Researcher: Which surface of the target does this binder cover? The target is the putative phosphoesterase BPUM_1117 from Bacillus pumilus, and the design is a 65-residue minibinder.

Target sequence: MKYGVVLFPSKKLQDIANSYRKRYDPNYALIPPHLTLRTPFELTDLEAAEVVSTLREYAKNASPITLRIKKFSSFAPVNNVIYMKVEPNEEIMALNERLYADPLEGTPEYAFVPHVTVAQKLSDDEHSDVLGTLKLRKIDHEETVDRFHLLYQLENGSWTVYETFILGEEG

Starting design: SLTGAERVREPELARRIEALIAEQRAAGTKGVEEKLEAIQELLRQLPGSPFLRKLAQQFVSPYGQ

Structure prediction before any mutation:
């Protein structure tokens, strides 16, 4: 079964993202607006229980994460994806690194660029139109996220919370 | 010049692009975002470069964003 590790931004940021995702993100109905901390990986049911124990310890020893967003950005021409750019900081980068370290194991196959997607799988024309609009939009937002989630994918392709982890003391 | 840009580009230009990519890798201390921006800029100039497309794969997840 596929699992992934994400955090969910505030309702304010989710509403901003969803205002574009409804039309421009094929995953709109499958997963809420999110920041991916570790890309999907396969686990058996037994392995998932062990992973939950490990993630609880990571959360206990981590600090709440600051999301600072000052602009929309794009992965084009690499990939026609438009996103709210989350500024890297020590807390988010350390958590991403920890999620790939022993004992969870894993090789990060992709560079970690903290972001919240607002549009993806765009044609070039759609990308030009949406990005042109979003580059004129001012955004200057900061929030603190106190939890992250282990998700698993259902047979219909939607993602559901398996477990939630509180960052900081008492885990 | 009647052919595509990639077919008329000199081996020297390809080597210079490779050197810029290697310099960005060696500088590694500037962070992933600066590397992405450099690759994006170079791809806009040389959209068919095999070196740049291979390097860019580190930013393309099959799982979507």
């Amino acid at each position: 079964m596929k699992y992934g590790v994400v955090l969910f931004p505030s309702k304010k940021l989710q509403d901003i993202a969803n205002s574009y995702r409804k039309r421009y993100d094929p995953n709109y109905a499958l997963i809420p607006p999110h920041l991916t901390l570790r890309t999907p990986f396969e686990l058996t049911d037994l392995e998932a229980a062990e992973v939950v124990s490990t993630l609880r310890e990571y959360a206990k020893n981590a600090s709440p994460i600051t999301l600072r967003i000052k602009k929309f950005s794009s992965f084009a021409p690499v990939n026609n994806v438009i996103y709210m750019k989350v500024e890297p900081n020590e807390e988010i980068m350390a958590l991403n690194e920890r999620l790939y370290a022993d004992p969870l194991e894993g090789t990060p196959e992709y560079a970690f660029v903290p972001h919240v997607t607002v549009a993806q799988k765009l044609s070039d024309d759609e990308h030009s139109d949406v990005l042109g609009t979003l580059k004129l939009r001012k955004i200057d937002h900061e929030e603190t996220v106190d939890r992250f989630h282990l998700l698993y994918q259902l047979e219909n392709g939607s993602w559901t919370v398996y477990e939630t982890f509180i960052l900081g003391e008492e885990g | 010049s009647l052919t595509g840009a990639e077919r008329v580009r000199e081996p020297e230009l390809a080597r210079r692009i490779e050197a810029l990519i290697a310099e960005q890798r060696a500088a590694g201390t500037k962070g992933v975002e600066e590397k992405l921006e450099a690759i994006q800029e170079l791809l806009r100039q040389l959209p068919g470069s095999p070196f740049l497309r291979k390097l860019a794969q580190q930013f393309v997840s099959p799982y979507g964003q």

Modeller: The binder's second and third helices cover a largely nonpolar stretch of the target, S74 to V78, along with nearby K85 and the loop from Y110 to V113. Its C-terminal tail reaches toward the target's P40 and Q120. All structures and binding outcomes here are computed and scored by a model, with nothing measured experimentally.

Researcher: How does the candidate V32R+E33I+Q40W+Q65L fare?

Modeller: It ranks worse than the start, which remains the running best. In the starting binder, E33 forms a salt bridge with target K85, Q40 hydrogen-bonds to the backbone of target S74 and A76, and Q65 bonds to target H115. Nonpolar replacements probably forfeit these bonds, but the new binder cannot be placed reliably, and no single mutation can be blamed.

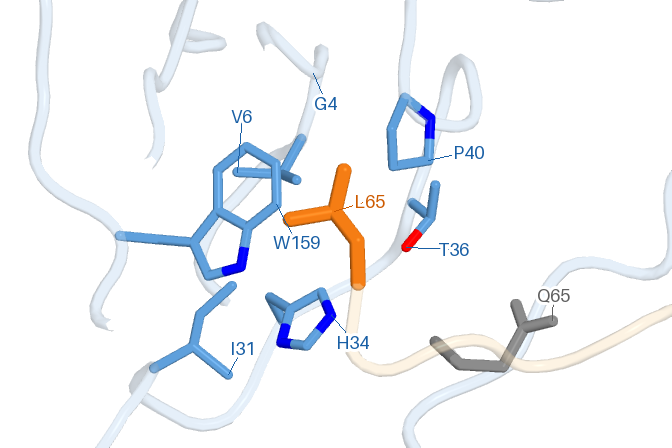
Q65L near target I31, H34, P40 and W159, with the old binder laid onto the new pose, the old side chain gray, the new one orange and target residues blue. Here and below, any dashes link polar atoms that lie close in one sampled model; the discussion ignores those that don't recur across predictions.

Researcher: What about S61L, in the tail?

Modeller: Predicted binding is essentially unchanged, so serine stays. Either side chain rests against target Y110. The binder shifts, picking up contacts with target A111 and V113 while giving up others with P77 and P88, and these may offset each other.

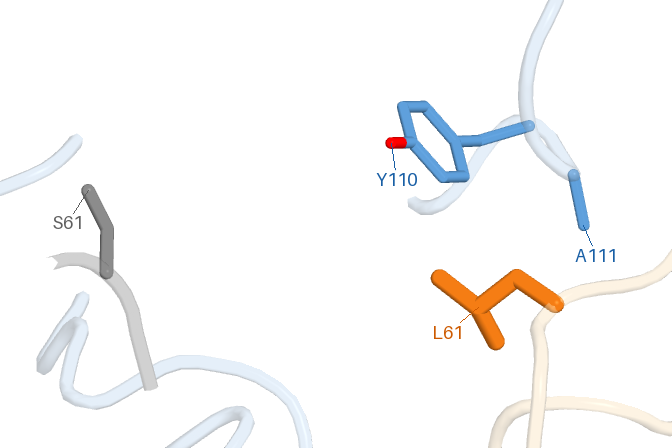
S61L beside target Y110 and A111, with the old binder overlaid on the new pose.

Researcher: And E33L+L43Y+P62A+Q65L?

Modeller: That candidate is inferior by the score and is dropped. It removes the charge that pairs with target K85, the proline lying against target Y110 and the tail's hydrogen-bonding amide, while adding bulk near target P77 and V78. Any of these could matter, and the pose is too uncertain to tell which.

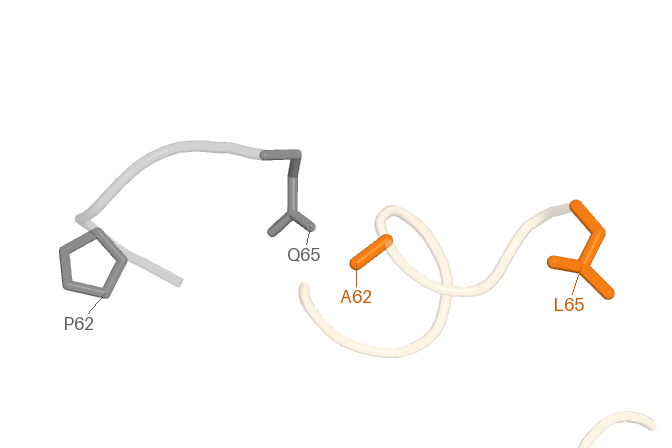
Q65L and P62A, with the old binder overlaid on the new pose and no target residue close enough to draw.

Researcher: What does Y63M do alone?

Modeller: It is predicted to destabilize the complex, so the start is kept. The tail's tyrosine lies against target K2 and P40. In this pose a flexible methionine may replace the flat ring poorly, although its own contacts cannot be established.

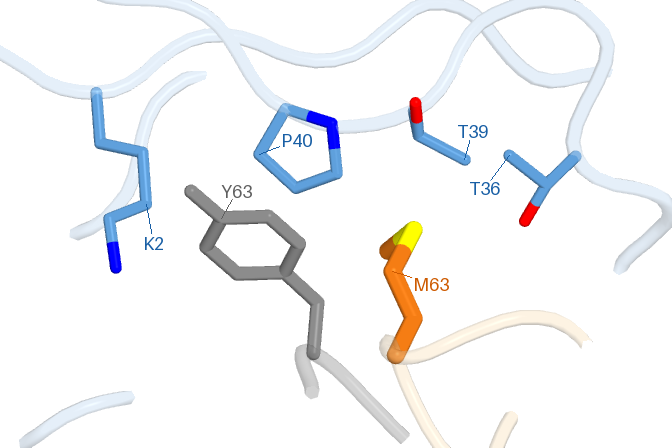
Y63M with target K2, T36, T39 and P40.

Researcher: How about reversing a charge in the third helix with K54E?

Modeller: It probably ranks worse, and it is not carried forward. The lysine has no consistent partner on the target and the mutant has no dependable pose, so contacts do not explain the result.

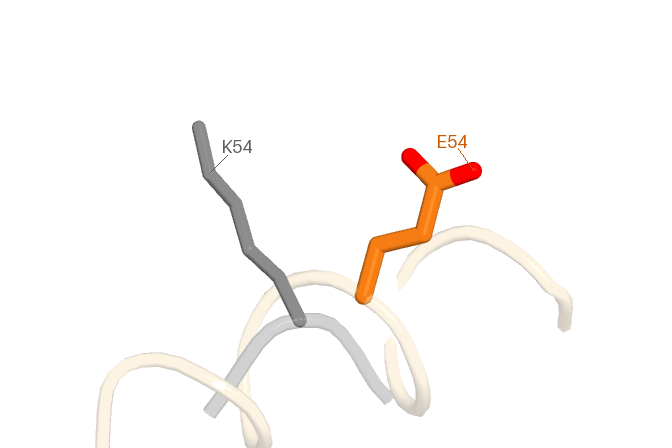
K54E, with the old binder overlaid on the new pose and no target residue within drawing range.

Researcher: What comes of G4P+T29S+P62H+Q65I?

Modeller: Predicted binding is greatly improved, and this becomes the running best. The pose shifts. Binder Q65 lay by target V81, H115, T117 and Q120, whereas I65 nestles among target I31, H34, P40 and W159, with its backbone hydrogen-bonded to T36. That mostly nonpolar pocket should suit a branched hydrocarbon side chain. Binder H62 meets target N79, where the proline met Y110. Binder S29 gains a contact with target M93, and P4, like the glycine before it, has no steady partner.

Researcher: Is the isoleucine responsible, then?

Modeller: Possibly in part, but the mutations arrive together. Elsewhere, binder R53 gains hydrogen bonds to the backbone of target P77 and V78, and binder Q57 to that of V78, while binder Q58 loses its backbone bond to target A111. The gain may come from the whole rearrangement.

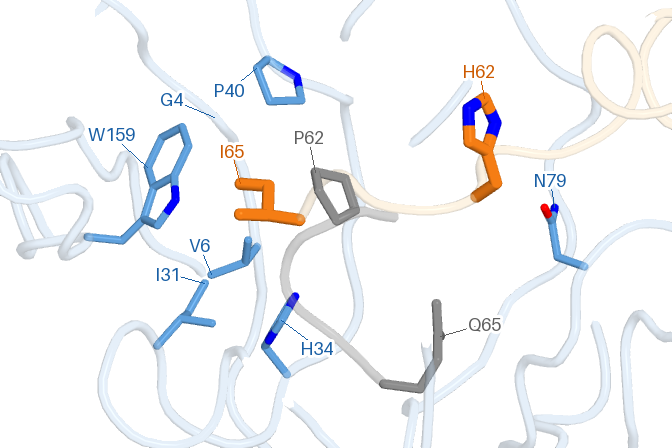
Q65I and P62H with target I31, H34, P40, N79 and W159, the old binder overlaid on the new pose.

Researcher: On that design, what does L46M+A56G+S61P+Y63N do?

Modeller: It ranks far worse and is discarded. Binder G56 only grazes target V78, where alanine sat snugly, and N63 loses the tyrosine's contacts with target Q120 and K121. Binder R53 and Q57 also lose their bonds to the V78 backbone. Binder P61 keeps target Y110 and adds H115, while position 46 still has no regular partner. A loosened third helix may outweigh the new contacts, though no mutation is isolated.

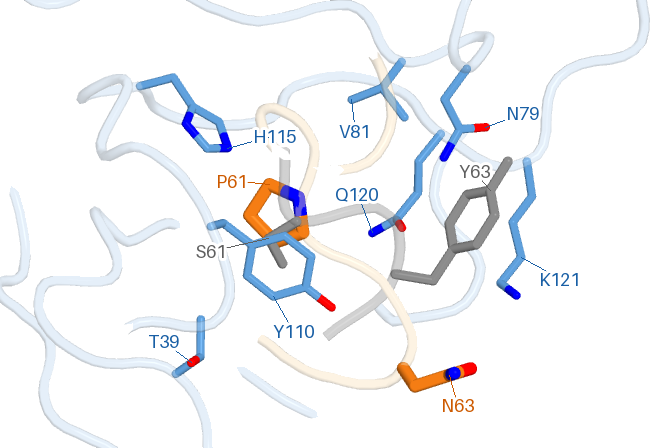
S61P and Y63N with target N79, Y110, H115, Q120 and K121.

Researcher: And Q40L, in the second helix?

Modeller: Predicted binding is sharply reduced, so glutamine stays. Its amide hydrogen-bonds to the backbone of target S74 and A76 while the side chain leans on P77. Leucine is similar in size but cannot form those bonds, and the binder no longer settles into a trustworthy pose. This suggests a polar anchor, consistent with the earlier candidate containing Q40W.

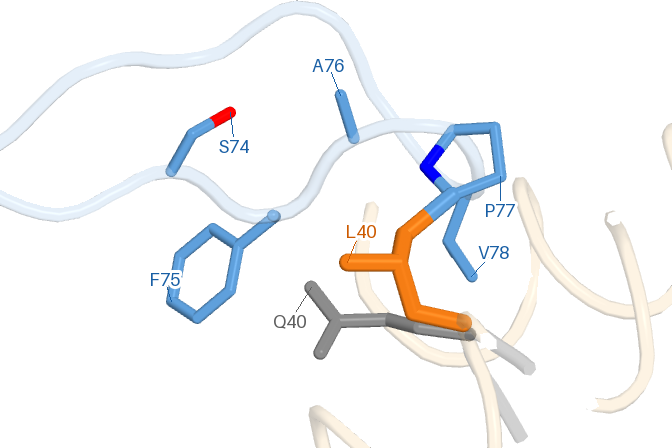
Q40L beside target S74, F75, A76, P77 and V78.

Researcher: What about L43I, one helical turn along?

Modeller: The two designs rank about level, and leucine is retained. Both isomers cover target P77 and V78, which seem to accept either shape. Elsewhere, new contacts with target A111 come with losses that include those of binder Y63.

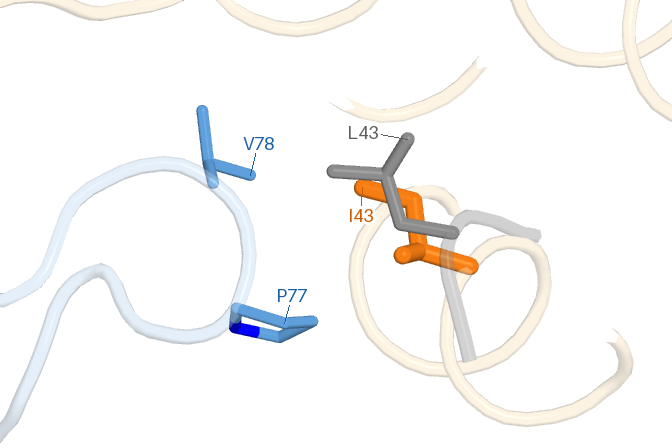
L43I beside target P77 and V78.

Researcher: How does V32Y compare?

Modeller: It leaves predicted binding about unchanged and is not adopted. The valine skims target A111, F112 and V113, whereas tyrosine presses against target P88, V113 and P114. There is evidently room for a ring, but added contact need not raise the ranking.

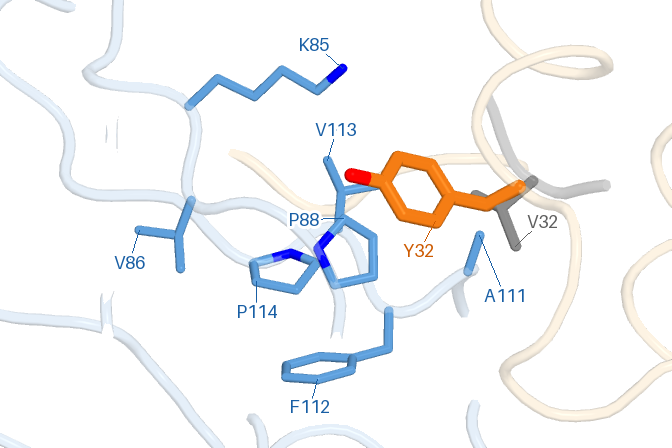
V32Y with target K85, P88, A111, F112, V113 and P114.

Researcher: And V32I+L43K+R44V+I65L?

Modeller: This candidate is far inferior by the score, leaving the running best in place. It puts a charge beside the target's nonpolar P77 and V78, shortens the side chain at binder position 44 that lay on P77, and changes the branching of the pocket residue. Each is a plausible cost, but with V32I also present and no reliable pose, the cause stays open.

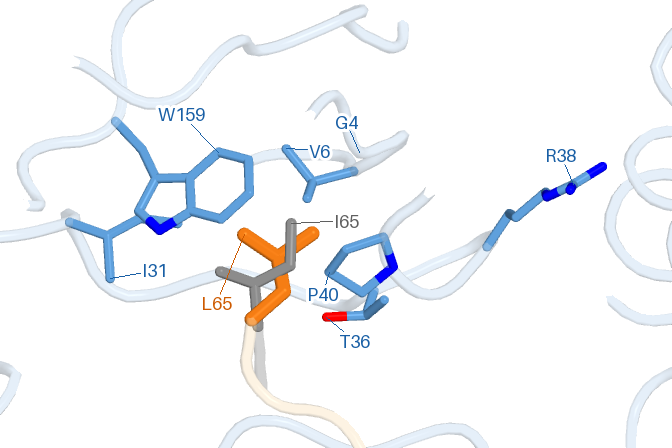
I65L among target G4, V6, I31, T36, P40 and W159.

Researcher: What happens with G64S, in the tail?

Modeller: It is predicted to stabilize the complex and joins the running best. Glycine brushes target N27, and serine brushes both N27 and Q120. Binder Q24 gains contact with target A111, while binder Y63 loses Q120. Serine may restrain the flexible tail, but such light contacts explain little.

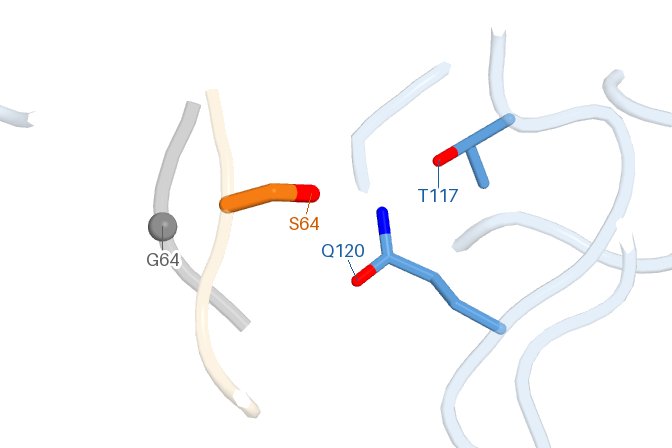
G64S with target T117 and Q120.

Researcher: What about R53V+Q57S+F59K+V60H?

Modeller: Predicted binding is greatly reduced, and none of these is kept. Binder R53 and Q57 donated hydrogen bonds to the target's P77 to N79 loop, which valine cannot do with its side chain and serine is probably too short to do. Binder F59 lay on target A111, and V60 on target F75 and V78, nonpolar surfaces likely to suit lysine and histidine less well. The new placement is uncertain, and the effects cannot be separated.

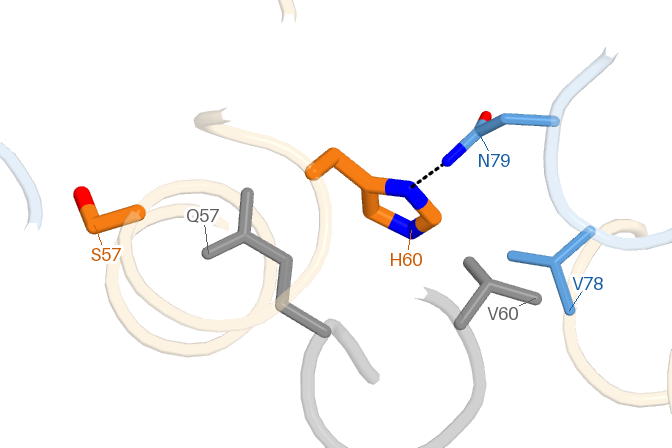
V60H and Q57S with target V78 and N79, the old binder overlaid on the new pose.

Researcher: And Y63E?

Modeller: It is slightly superior by the score and becomes the running best. Tyrosine rested on target K121, while glutamate only lightly touches target N27, Q120 and K121. Attraction to the lysine might help, though no salt bridge appears. Neither methionine nor asparagine offered that charge, but they came in different backgrounds.

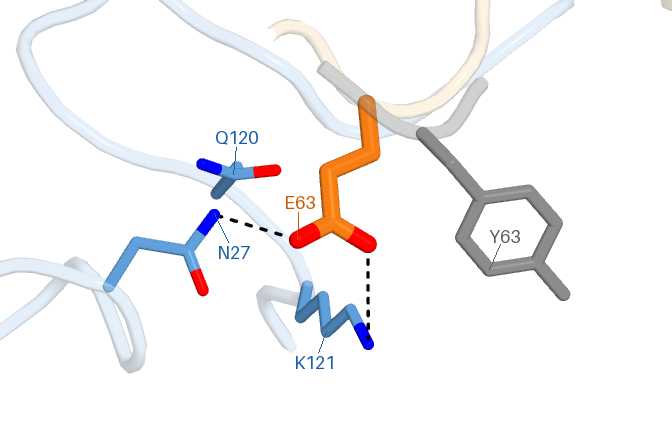
Y63E with target N27, Q120 and K121.

Researcher: Which design is best overall?

Modeller: The one carrying G4P+T29S+P62H+Y63E+G64S+Q65I. It ranks far better than the start, and its interface is confidently predicted.

Final design: SLTPAERVREPELARRIEALIAEQRAAGSKGVEEKLEAIQELLRQLPGSPFLRKLAQQFVSHESI

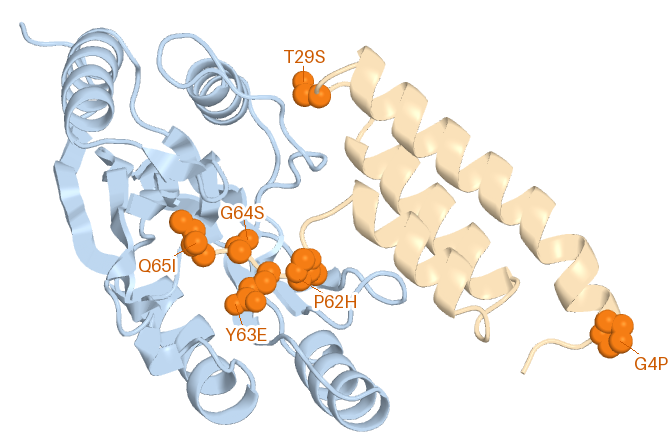
The whole final complex, with the target pale blue, the binder pale orange and side chains that differ from the start as orange spheres.

Researcher: What does this target want from a binder?

Modeller: The predictions favor hydrogen bonds to the exposed backbone of target S74 to V78, combined with nonpolar cover for its side chains. Binder Q40 is the best-supported anchor, with long polar donors at 53 and 57 supported only by grouped mutations. Binder L36, A56, V60 and leucine or isoleucine at 43 supply the cover. Alongside them, binder E33 pairs with target K85, and F59 lies on target A111.

In the tail, the predictions favor serine at 64, glutamate slightly at 63 and, as part of a combination, histidine at 62 and isoleucine at 65 in the pocket by target W159. Every candidate with leucine at 65 ranks worse, though always with other mutations present. The predictions argue against swapping the hydrogen-bonding residues for hydrophobic ones, caution against placing charge on the nonpolar patches, and show no benefit from extra bulk alone at binder positions 32 or 61.